Q: The target is a DUF4332 domain-containing protein from Cyanobacteriota: MASCNWAIADLPGLSEEHQKLLNANDIRTTHQLLLATQSPKAKHDLAAKLQIHPQYVSKWIALADLARLKSVGVEYCGLILHCGIASVPQLAQTPFNRLHQSIVKLHVANMRRRDLAPSVGIVKQWVAEAKNLA

The starting binder is a nanobody: EVQLVESGGGLVQPGGSLRLSCAASGFKFSYYQMSWVRQAPGKGLEWVATIYHVDGSTDYVDSVKGRFTISRDNAKKSLYLQMNSLRAEDTAVYYCAKISFDDDIKLYRGQGTLVTVSS

Predicted complex (target, then binder):
Amino acid sequence: MASCNWAIADLPGLSEEHQKLLNANDIRTTHQLLLATQSPKAKHDLAAKLQIHPQYVSKWIALADLARLKSVGVEYCGLILHCGIASVPQLAQTPFNRLHQSIVKLHVANMRRRDLAPSVGIVKQWVAEAKNLA
Amino acid sequence: EVQLVESGGGLVQPGGSLRLSCAASGFKFSYYQMSWVRQAPGKGLEWVATIYHVDGSTDYVDSVKGRFTISRDNAKKSLYLQMNSLRAEDTAVYYCAKISFDDDIKLYRGQGTLVTVSS
Repeated sequence: MASCNWAIADLPGLSEEHQKLLNANDIRTTHQLLLATQSPKAKHDLAAKLQIHPQYVSKWIALADLARLKSVGVEYCGLILHCGIASVPQLAQTPFNRLHQSIVKLHVANMRRRDLAPSVGIVKQWVAEAKNLA
Repeated sequence: EVQLVESGGGLVQPGGSLRLSCAASGFKFSYYQMSWVRQAPGKGLEWVATIYHVDGSTDYVDSVKGRFTISRDNAKKSLYLQMNSLRAEDTAVYYCAKISFDDDIKLYRGQGTLVTVSS
């Protein structure tokens, strides 16, 4: 499966201010973000350069990594992160039934709507793609 | 900034057909799953159908399987619901819906379009 590359502007929860900071530092895509942050030092250095808390960079890295999966993309990377999964390798090791249960709980808790949650078949596809890419 | 505008509702006899449309703007439509939900008089929202962006697969509530078809046109940024063999219990306001998983989880829907199935 091909690894997807997105504009930074398409990531969920990225403010316009943070988008401008990343763009000013030649990070315009999720691929560029991941290349720029391949070590804990590189992550910390980017956060320092942008004058922001490192947790923002950690969040963006997690979203960018998860979004590499075609079946996840920018649609579901935020949902998966809300479930406590922050990387493709972590997703690959997660039982899809357990993940689906967490997703249903999130939809009930936040919208009182379990019927709007992605189907178990879609969640199974996420985990299968993560195993192939990891 | 997400805008969803439903249309195509109306009064129809049992056994009739209607086609609902939803015009989407303010987001990259093709990136997201889309759903139809409905609200019958005096009832809560009921999920009707979802179409997934990744493979175009669809899912339906049991009560509409075989009668309703969800579809999309990514070039026109439009979502559709073909409703056949309509029944009185299908009477509802129909909304197209999108969920966002930003810092908070939020459901977006339009103003809705009323479908009344009555003899």

How does it sit?

A: Every structure and outcome here is computed, not measured. Numbering runs sequentially along each chain, with no antibody scheme. CDR1 lies against target D10 and V74 to Y76, CDR2 reaches target S71, S119 and I122, and CDR3 covers helical surface around target L79, H107 and M111. The binder's framework residues L45 and W47 make backbone hydrogen bonds to target R113 and D115.

Q: What happens in the first round, with Y52F and S57A?

A: Binder Y52 rests on target I122 and hydrogen-bonds to the target's S119 backbone, while binder S57 grazes I122. The pair ranks far worse. No reliable pose emerges, so contacts cannot explain it, and neither mutation can be blamed alone.

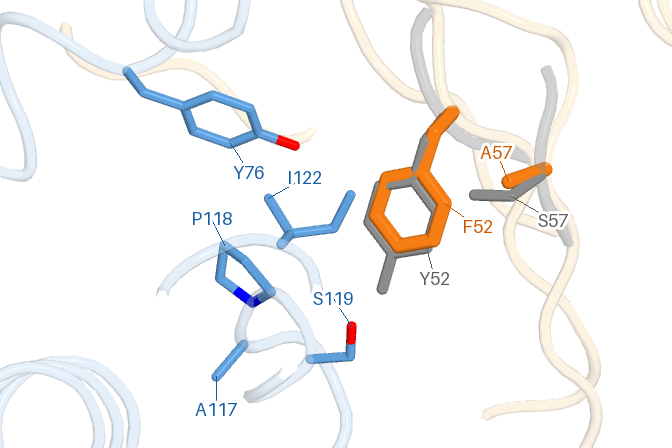
Y52F and S57A are overlaid on the earlier pose near target S119 and I122, with old side chains gray, new ones orange and target residues blue. Dashes in these pictures mark polar contacts in a single prediction; the discussion ignores those that don't recur across predictions.

Q: And Y52Q alone?

A: It replaces the same tyrosine, and predicted affinity is lower. Glutamine only brushes target Y76 and I122, and binder Q33 stops leaning on Y76. It probably fills this space less well.

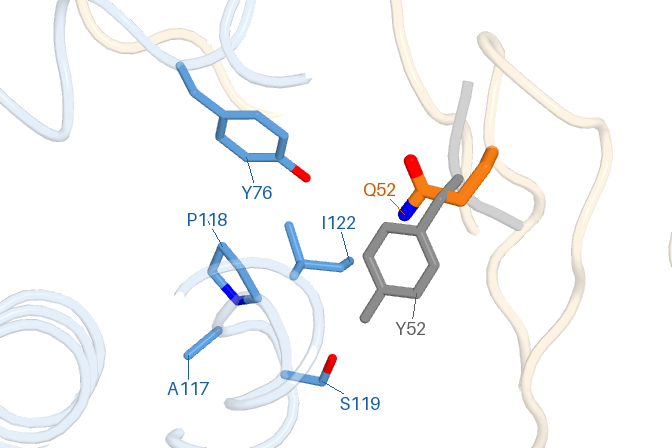
Y52Q is shown near target Y76, S119 and I122.

Q: What about Y31K?

A: Binder Y31 lies across target W6, D10 and V74. With lysine, the design is less likely to bind, by the model. Its pose is uncertain, but a flexible, charged chain may replace a ring poorly on this partly nonpolar patch.

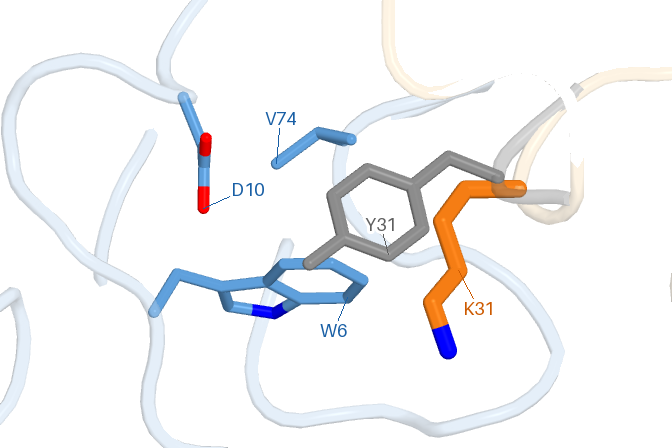
Y31K is shown beside target W6, D10 and V74.

Q: How does Y52V fare with S57T?

A: Both original residues adjoin target I122, and the modelled interaction gets weaker. Valine still meets I122 but cannot bond to target S119, and threonine finds no stable partner. Binder Q33, W47 and L107 also lose contacts, suggesting a wider shift from either mutation or both.

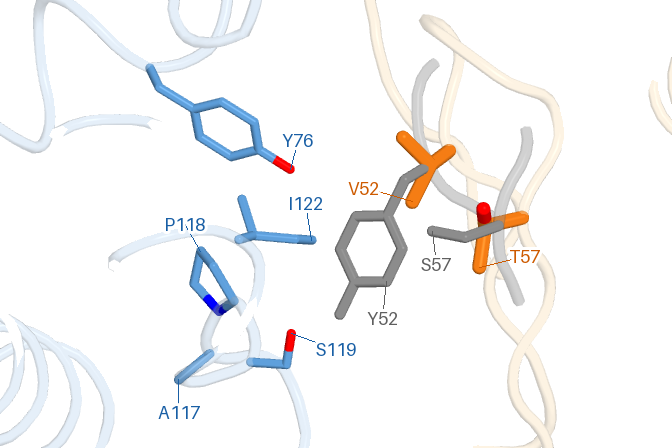
Y52V and S57T are shown near target S119 and I122.

Q: What does F101Y do?

A: Binder F101, in CDR3, sits against target G78, L79 and H107. The mutation is predicted to stabilize the complex greatly, and this becomes the working design. Tyrosine keeps those contacts, adds target Y76 and hydrogen-bonds to H107. Its hydroxyl probably supplies a polar partner where the ring already fits.

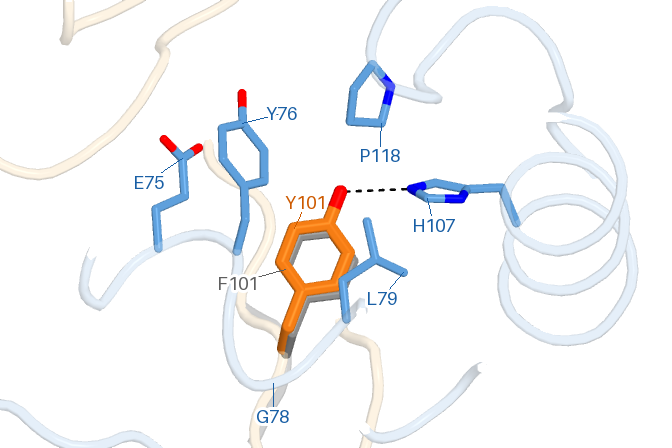
F101Y is shown among target Y76, G78, L79 and H107.

Q: And Y52R on that background?

A: It removes the tyrosine spanning target S119 and I122, and predicted affinity is about unchanged. Arginine holds I122 without the S119 bond, while binder Q33 and V54 lose contacts. That bond thus seems dispensable, perhaps when a large side chain covers the surface.

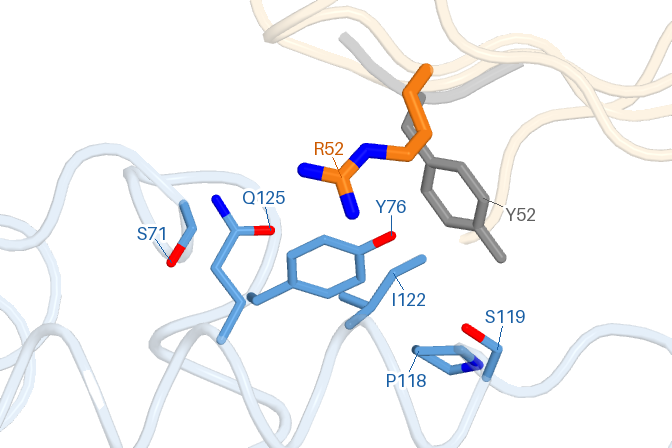
Y52R is shown near target Y76, S119 and I122.

Q: What about Y101V?

A: Binder Y101 touches target Y76, G78, L79 and H107, and valine ranks worse. It reaches only G78 and L79. Although binder D102 gains contact with target G13, that apparently cannot make up for the ring and its hydrogen bond.

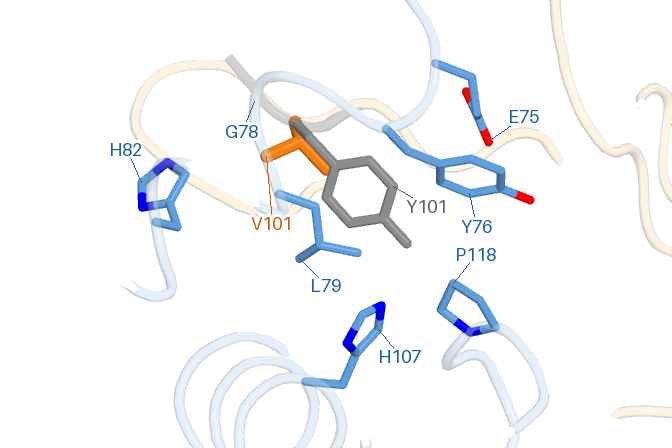
Y101V is shown among target Y76, G78, L79 and H107.

Q: And D102W, next door?

A: Binder D102 rests on target P12, and its backbone bonds to target H82. Tryptophan is predicted to destabilize the complex. Both contacts persist, so they leave the result unexplained.

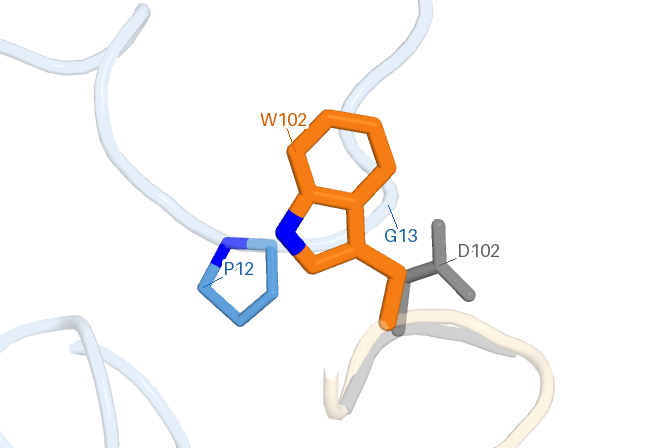
D102W is shown beside target P12 and G13.

Q: What if Y31K comes with Y52K?

A: The first tyrosine covers target W6, D10 and V74, the second target S119 and I122. Predicted affinity is far lower. Binder K31 retains only D10, binder K52 skims target Y76 and I122, and neighboring contacts fall away. Lysines probably lack the rings' broad surfaces, though this round cannot apportion the loss.

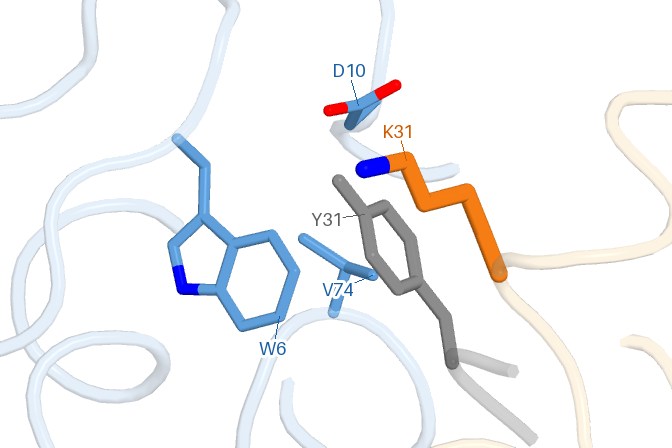
Y31K is shown near target W6, D10 and V74.

Q: How about D55H?

A: Binder D55 just grazes target Q125. The ranking hardly moves, and the working design keeps aspartate. Histidine's contact is equally faint, which suggests a peripheral position.

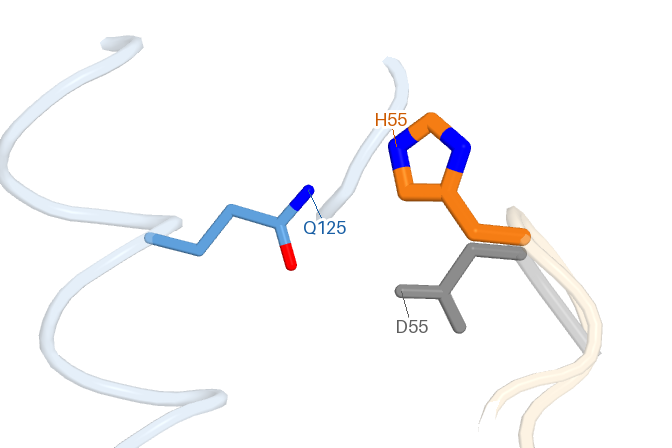
D55H is shown beside target Q125.

Q: What does D103P do?

A: Binder D103 forms a salt bridge with target K59. With proline, the modelled interaction gets weaker. Binder D102 takes over the bridge, and its backbone bond to target H82 gives way to ones from binder Y101 and P103. Proline's rigidity may force a less favorable loop shape.

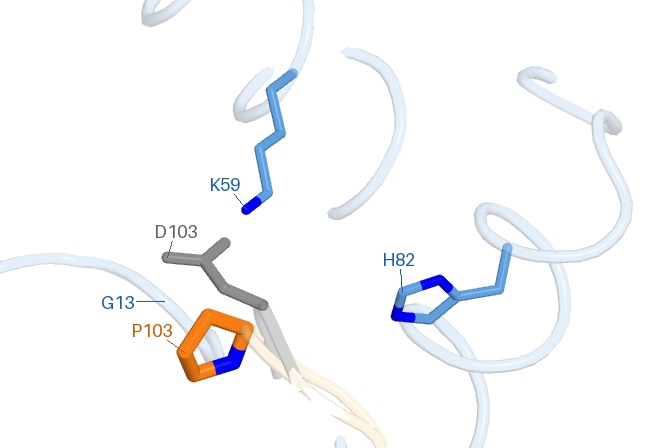
D103P is shown near target G13, K59 and H82.

Q: And V54D?

A: Binder V54 nestles against target S71. The model makes this variant far less likely to bind. Aspartate has no lasting contact, and binder Y52 loses its bond to target S119. A charge may be costly where valine sat against the target.

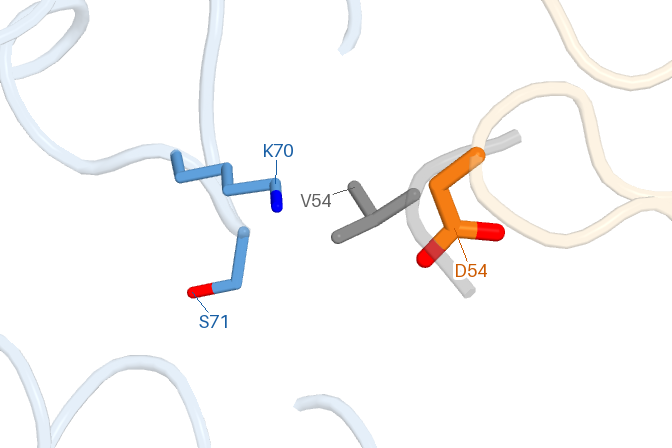
V54D is shown beside target K70 and S71.

Q: What happens with I99F?

A: Binder I99 touches target M111 and L116. Phenylalanine ranks far worse. It keeps both and adds target H107, but binder L107 loses its hold on L116. The ring probably crowds a space suited to isoleucine.

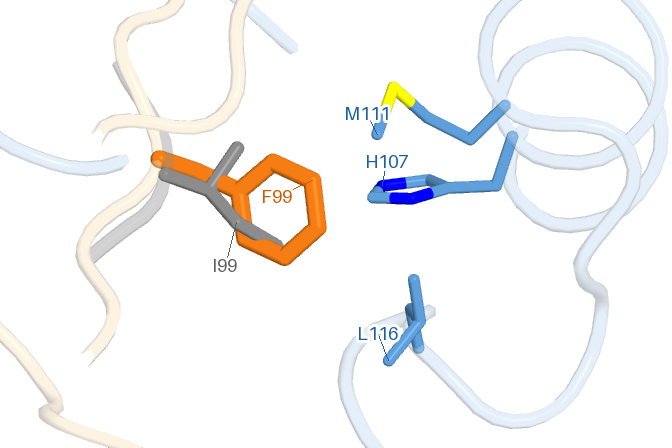
I99F is shown among target H107, M111 and L116.

Q: What about Y32H with Q33V?

A: Binder Y32 lies on target V74 and E75. Binder Q33 touches target E75 and Y76, bonding to E75 through its backbone and also to Y76. Predicted affinity is higher, and both mutations join the working design. Histidine hydrogen-bonds to E75, while valine keeps glutamine's contacts except the Y76 bond. Binder Y52, H53 and V54 each lose an interaction. The new bond to the acid may outweigh that, but neither mutation is tested alone.

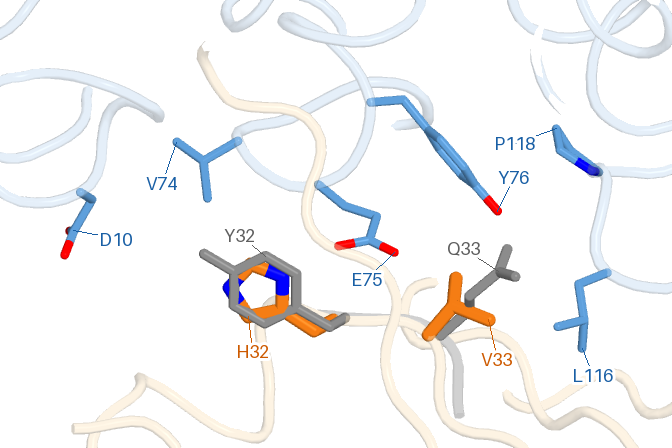
Y32H and Q33V are shown near target V74, E75 and Y76.

Q: And V33A with I105N?

A: Binder V33 meets target E75 and Y76, and binder I105 meets target H82 and N110. The modelled interaction holds about level, and neither mutation is kept. Alanine retains only the backbone bond, and asparagine merely brushes target L106, N110 and M111. Contacts gained by binder Y52 and H53 may compensate.

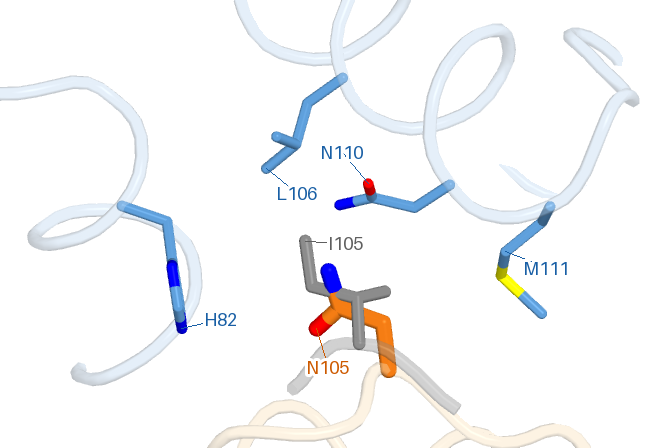
I105N is shown near target H82, L106, N110 and M111.

Q: How does I105F fare?

A: It replaces the same isoleucine beside target H82 and N110. The modelled interaction gets stronger, and the mutation is kept. Phenylalanine contacts target L79, L106, H107, N110 and M111, probably filling this largely nonpolar helical patch more fully. Binder Y52 and H53 gain contacts, although CDR3 gives up its touch on target G78, backbone bond to target H82 and salt bridge with target K59.

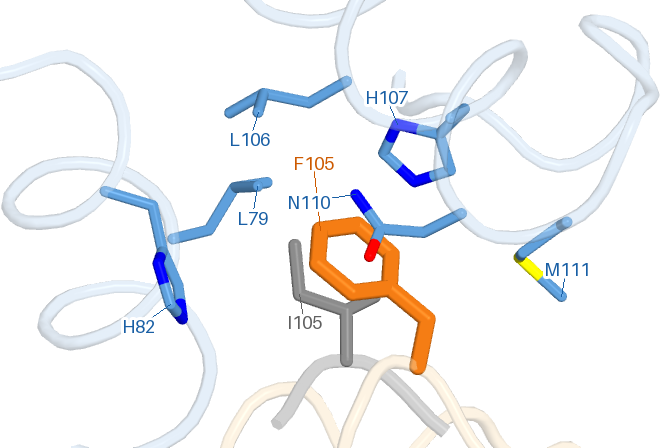
I105F is shown among target L79, L106, H107, N110 and M111.

Q: Which design ranks best overall?

A: The one carrying Y32H, Q33V, F101Y and I105F, which ranks far better than the start and has a confidently predicted interface: EVQLVESGGGLVQPGGSLRLSCAASGFKFSYHVMSWVRQAPGKGLEWVATIYHVDGSTDYVDSVKGRFTISRDNAKKSLYLQMNSLRAEDTAVYYCAKISYDDDFKLYRGQGTLVTVSS

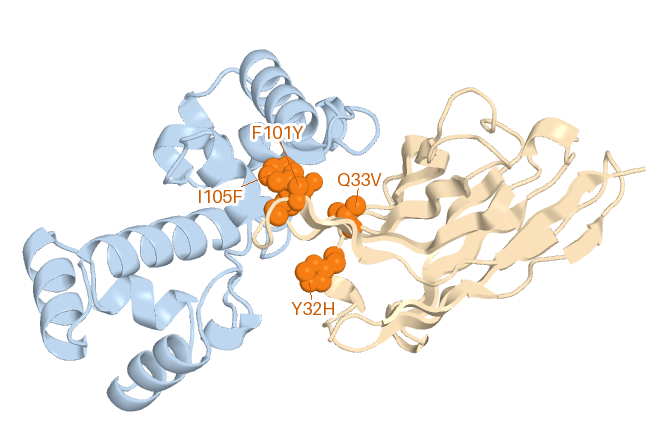
The whole final complex shows the target in pale blue and the binder in pale orange, with side chains that differ from the start as orange spheres.

Q: What does this target want from a binder?

A: The predictions favor CDR3 rings against the target's helices: tyrosine at binder position 101, bonding to target H107, and phenylalanine at 105. In the binder's CDR1, they favor a ring at 31, plus H32 and V33 together against target E75 and Y76. In its CDR2, they favor valine at 54 and tyrosine at 52, where arginine is tolerated.

They argue against the binder carrying lysine at 31, glutamine at 52, aspartate at 54, valine at 101 or proline at 103. Bulk seems to help only where it fits, since isoleucine ranks far above phenylalanine at 99, and aspartate above tryptophan at 102.